Designing a nanobody against molybdopterin adenylyltransferase

An arginine, with an aspartate immediately beside it, stood out from a largely nonpolar helical site on Corynebacterium molybdopterin adenylyltransferase. All structures and outcomes described here were predicted by a model, and none was measured in an experiment.

Target sequence: MVDQSLAKNEATRAAVIVSSHRVQTGVKPNHAGALAKEMLAASGYAVDEPRVIGEGRDDVSEALDQALATGARIILISGGTGCGPTDYTPEVAMERIHVRLTGVETQVLLAGLASSSKAGLSRAVIGLTSREPDATLIVTAPSSAGGVRDTLGVVLPLVDSITRKLAGC

Starting nanobody: QVKLEESGGGLVQAGGSLRLSCAASGSTFSILYIGWFRQAPGKEREFVADIIVGIGFPYYADSVKGRFTIYRDNYKNTVYLQMNSLKPEDTAVYYCNAKSVLVPREYWGQGTQVTVSS

Numbering ran sequentially along each chain, without an antibody scheme. The target's charged pair, R149 and D150, met binder Y33 in CDR1 and formed salt bridges with binder D50 and K99, respectively. Binder L32, I52, I55 and F57 supplied hydrophobic packing. Each step applied several swaps to the baseline, the best design up to that point.

1. With L32→H, Y33→K, Y59→D and S100→V, the modelled interface deteriorated. H32 hydrogen-bonded to target D150 but gave up leucine's packing on target V154. K33 traded tyrosine's packing and hydrogen bonds for a salt bridge to target D150, bringing its positive charge close to target R149, a plausible source of repulsion. Binder K99 also lost its hydrogen bond to target S115.

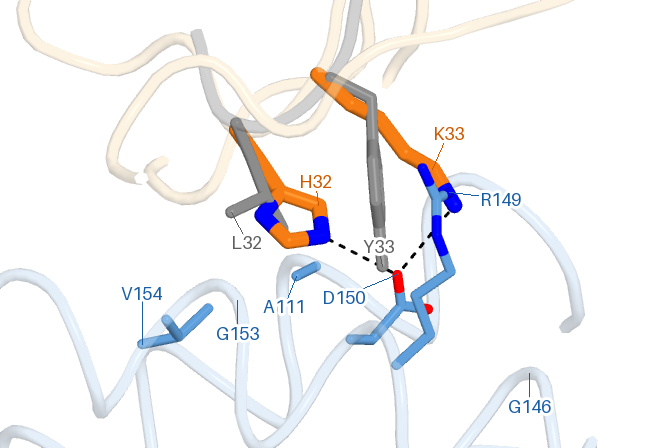
L32→H and Y33→K near target R149, D150 and V154, with old side chains gray, new ones orange and target residues blue. Dashes in these pictures mark polar contacts in a single prediction; the text follows the consensus of the predictions, so the two can differ.

2. Y33→H and S100→G came out behind in the prediction. The smaller ring still rested on target R149 but made none of tyrosine's hydrogen bonds. Position 100 in CDR3 only grazed the target before and after, though glycine may have loosened the loop. Either swap could have been responsible.

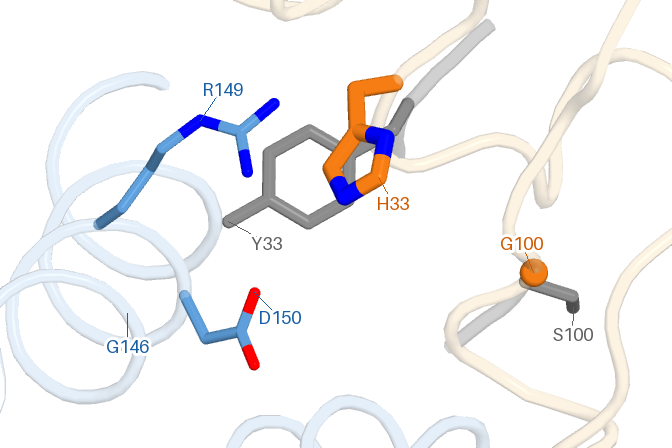
Y33→H and S100→G, with target G146, R149 and D150.

3. I52→H, V103→I and P104→F were strongly disfavored by the calculation. I52 had lain against target G153 and P104 against target L113, whereas the variant could not be placed reliably. The new rings may have crowded the interface, but there were no dependable contacts to confirm this.

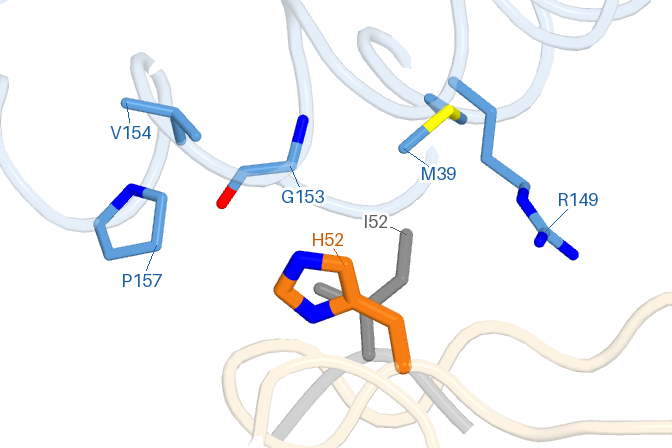
I52→H near target M39, R149 and G153.

4. S100→E, V101→T and R105→N left the prediction about level, and the baseline was retained. All three CDR3 positions made only glancing contact before and after, which probably explained their tolerance of altered charge and polarity.

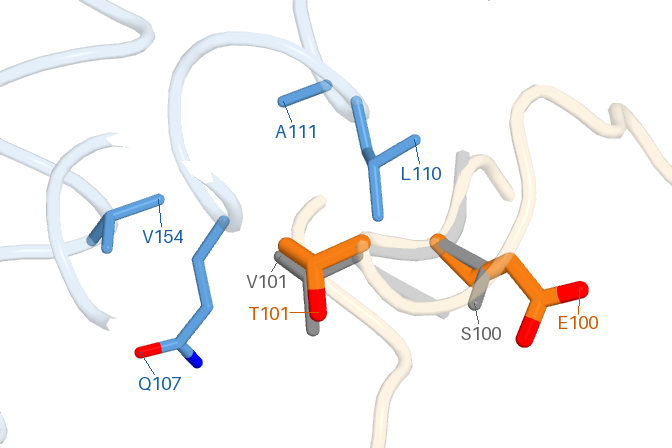
V101→T and S100→E beside target Q107, L110 and A111.

5. After I55→V, V101→L and P104→S, the modelled interface deteriorated sharply. V55 kept the contacts with target L156 and P157, L101 settled against target A111, and S104 added a hydrogen bond to the backbone of target L110. These contacts did not explain the loss.

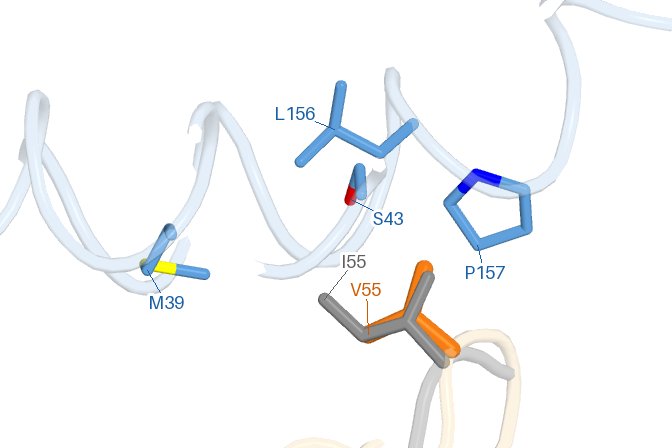
I55→V near target L156 and P157.

6. Y33→H and I52→T came out ahead and formed the new baseline. H33 hydrogen-bonded to target R149 and D150 while lying against the arginine, a role suited to a ring that can both donate and accept. T52 preserved the contact with target G153, and binder L32 gained packing on target D150. Histidine had accompanied a loss in step 2, so the partner swap evidently mattered.

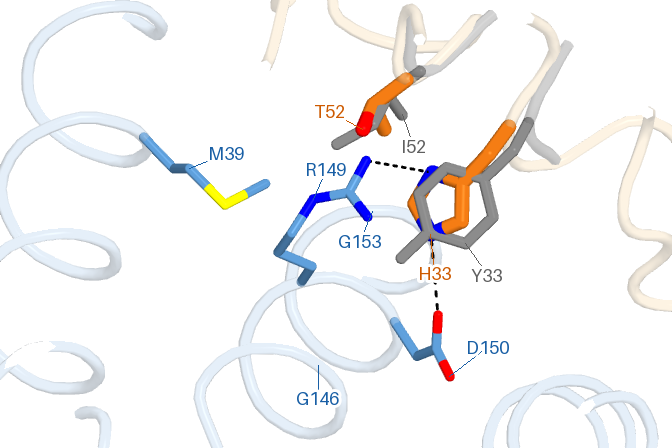
Y33→H and I52→T with target R149, D150 and G153.

7. The calculation strongly disfavored L32→Y, H33→K, D50→N and S100→I. No reliable binding geometry emerged. On chemical grounds, neutralizing D50 removed the countercharge for target R149 just as lysine added a positive charge nearby, and tyrosine may have been too bulky for leucine's place against target G153 and V154.

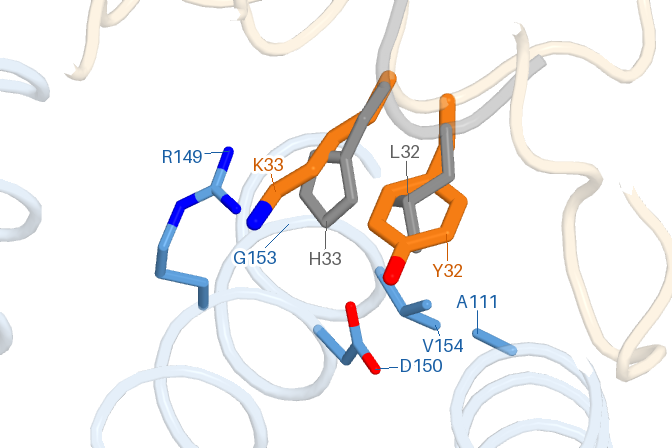
L32→Y and H33→K laid onto the earlier design's pose, near target R149, D150 and V154.

8. G56→N, S100→D, V101→I and E106→H improved the modelled interface, and all were carried forward. H106 reproduced glutamate's packing on target A114 and hydrogen bond to target S115. I101 only brushed target Q107, where valine had packed, while N56 and D100 had little or no contact. The gain had no evident source in the contacts.

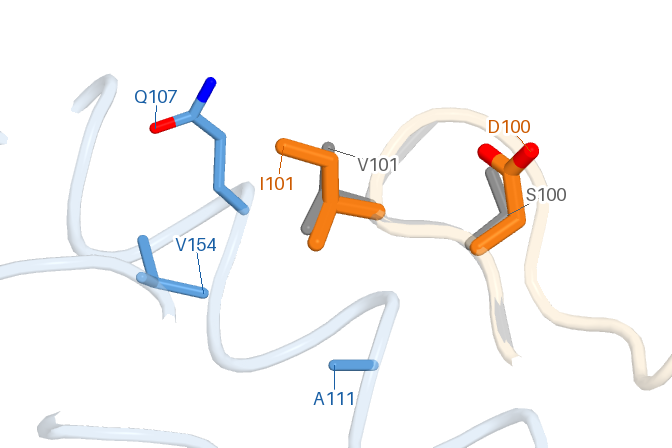
V101→I and S100→D with target Q107, A111 and V154.

9. H33→I with H106→Q fell behind the new baseline. Isoleucine, branched and nonpolar, scarcely reached target R149 and D150 and could not replace histidine's hydrogen bonds. Q106 bonded to the backbone of target A114 instead of to target S115, and binder L32 lost its packing on target D150.

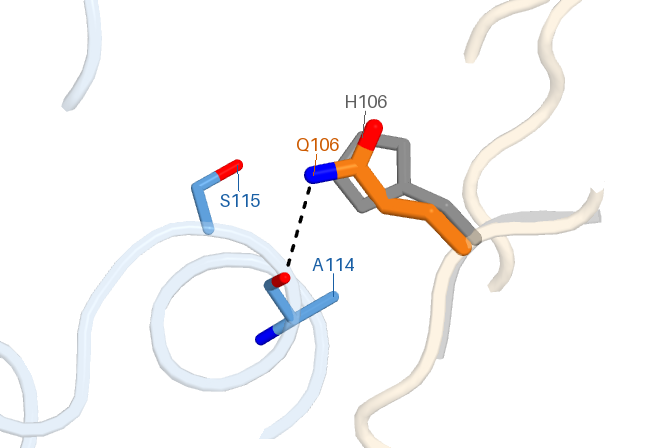
H106→Q beside target A114 and S115.

10. L32→N, I101→V and P104→G came out far behind. L32 had covered target D150, G153 and V154, but polar N32 merely skimmed the valine. G104 surrendered proline's packing on target L110 and L113, and binder H33 lost its hydrogen bond to target D150. Although V101 packed against target A111, reduced hydrophobic contact was a likely cost.

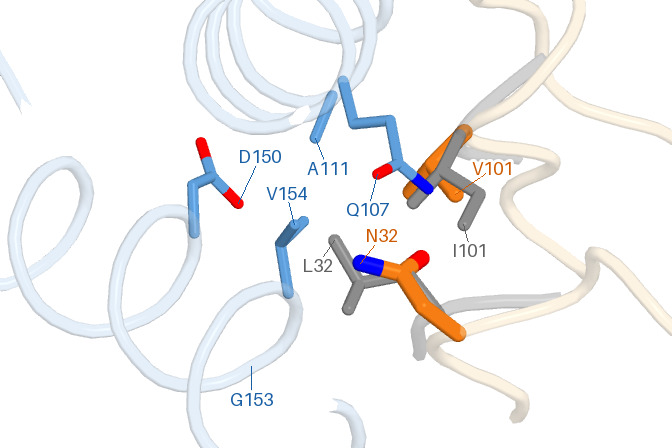
L32→N and I101→V near target A111, D150, G153 and V154.

11. The calculation favored I34→L, V103→T and P104→A, which entered the baseline. Positions 34 and 103 had no persistent target contact in either form, and A104 kept the packing on target L110 while dropping that on target L113. The contacts did not account for the improvement, which may have arisen within the nanobody itself.

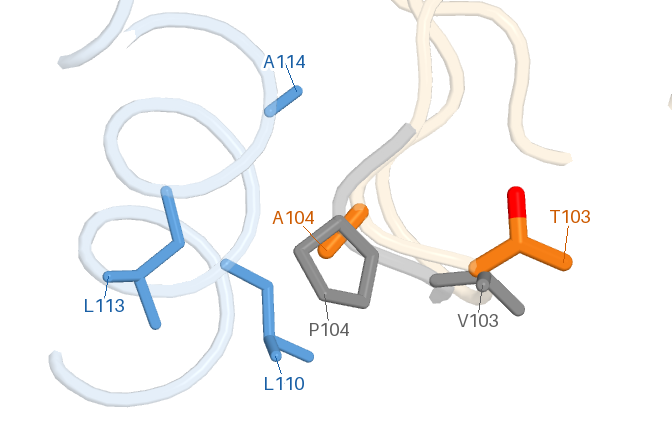
P104→A and V103→T with target L110, L113 and A114.

12. With T52→N, I55→T, F57→L and Y59→W, all in CDR2, the modelled interface deteriorated greatly. F57 had spanned target L35, E38, M39 and A42, whereas leucine held only A42. W59 took over the other three but left target R149. N52 bonded to the backbone of target G153, and T55 kept isoleucine's partners. Binder L32 and H33 both lost contacts with target D150, suggesting that the disturbance spread to CDR1.

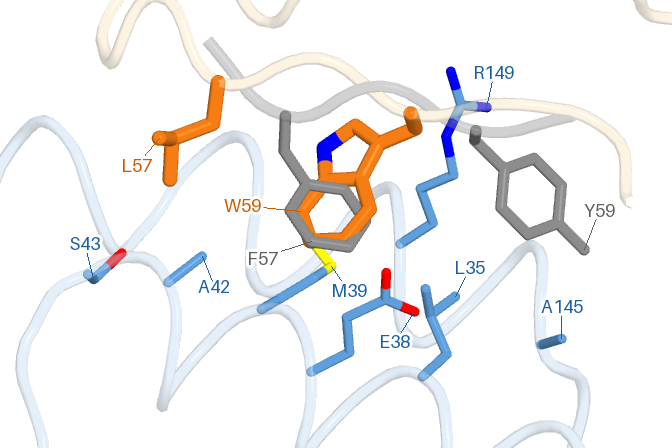
F57→L and Y59→W near target L35, E38, M39, A42 and R149.

13. D50→G, I101→L and A104→L were heavily disfavored. Glycine abolished the salt bridge to target R149, and binder H33 lost its hydrogen bond to the same arginine. L101 shifted from target Q107 and L110 to target A111 and V154, while L104 stayed on target L110. Stripping the arginine of its polar partners seemed a likely cause, though it was not tested alone.

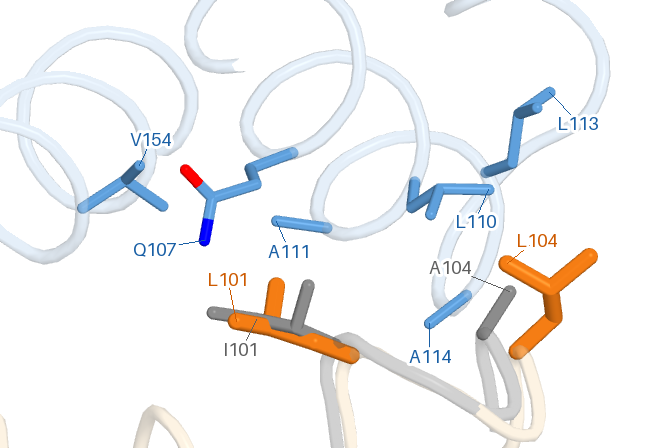
I101→L and A104→L with target Q107, L110, A111 and V154.

14. L32→V and G54→Y put the design far behind in the prediction. The shorter V32 held target G153 but no longer reached target D150 or V154. Y54 added packing on target P157, so either that contact failed to compensate or replacing a loop glycine carried its own cost.

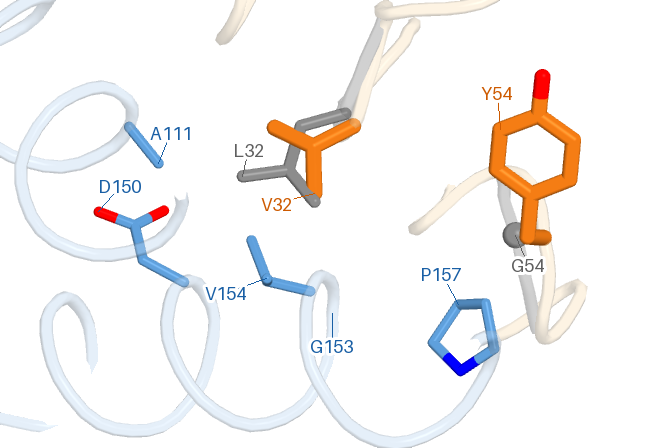
L32→V and G54→Y near target D150, G153, V154 and P157.

15. F29→S, S30→G, H33→F and H106→Q made no appreciable difference to the prediction and were not adopted. Positions 29 and 30 stayed clear of the target. F33 lay against target R149 without histidine's hydrogen bonds, and Q106 behaved as in step 9. Comparison with that step suggested that a flat ring against the arginine mattered more than those bonds, although the accompanying swaps differed.

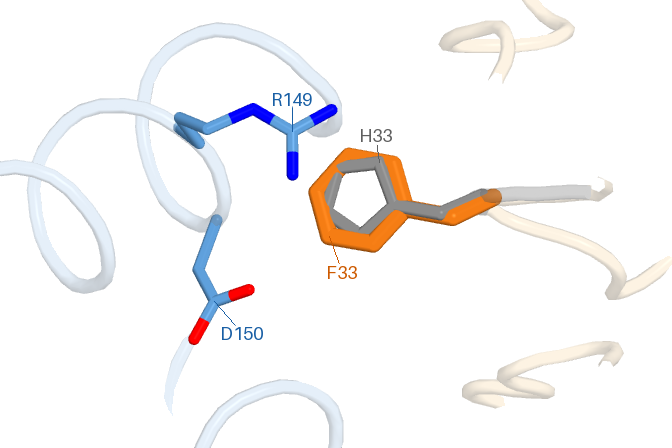
H33→F beside target R149 and D150.

16. L32→V, I55→V and R105→Y were disfavored by the calculation. V32 again lost target D150 and V154. V55 retained target L156 and P157, and Y105, like arginine, only grazed target A114. The repeated loss of packing pointed to position 32 without isolating it.

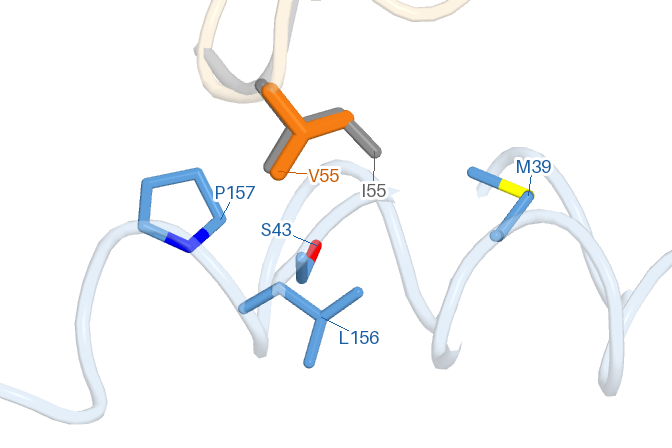
I55→V with target M39, S43, L156 and P157.

The best design was the baseline from step 11, combining Y33→H, I34→L, I52→T, G56→N, S100→D, V101→I, V103→T, P104→A and E106→H. It came out far ahead of the start, with a confidently predicted interface.

Final nanobody: QVKLEESGGGLVQAGGSLRLSCAASGSTFSILHLGWFRQAPGKEREFVADITVGINFPYYADSVKGRFTIYRDNYKNTVYLQMNSLKPEDTAVYYCNAKDILTARHYWGQGTQVTVSS

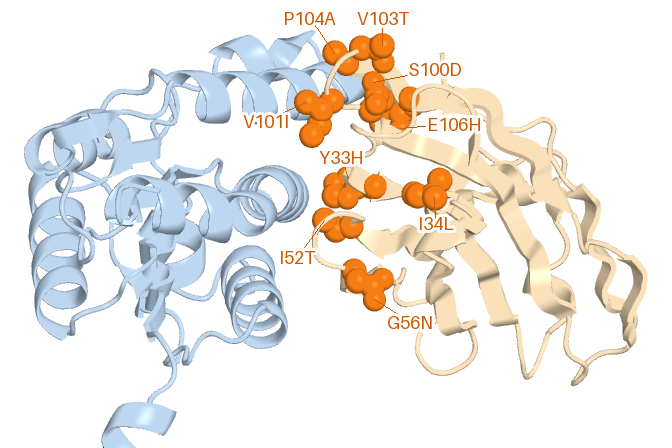
The final complex, with the target pale blue, the binder pale orange and side chains that differ from the start as orange spheres.

The predictions favored a binder that engaged both of the target's central charges, with an acidic D50 for target R149, a basic K99 for target D150, and a ring at binder position 33 against the arginine. Histidine there, introduced together with T52, also bonded to both charges. Around this center, the favored design placed leucine at 32 on target G153 and V154, isoleucine at 55 on target L156 and P157, and aromatic F57 and Y59 along the helix bearing target L35. In CDR3, nonpolar I101 and small A104 covered target L110, while polar H106 bonded to target S115.

The calculation disfavored combinations that removed the charge of binder D50, put lysine or isoleucine at 33, replaced L32, shrank I55 or F57, or put leucine at 101. Because swaps always came in groups, these preferences remained inferences about individual side chains.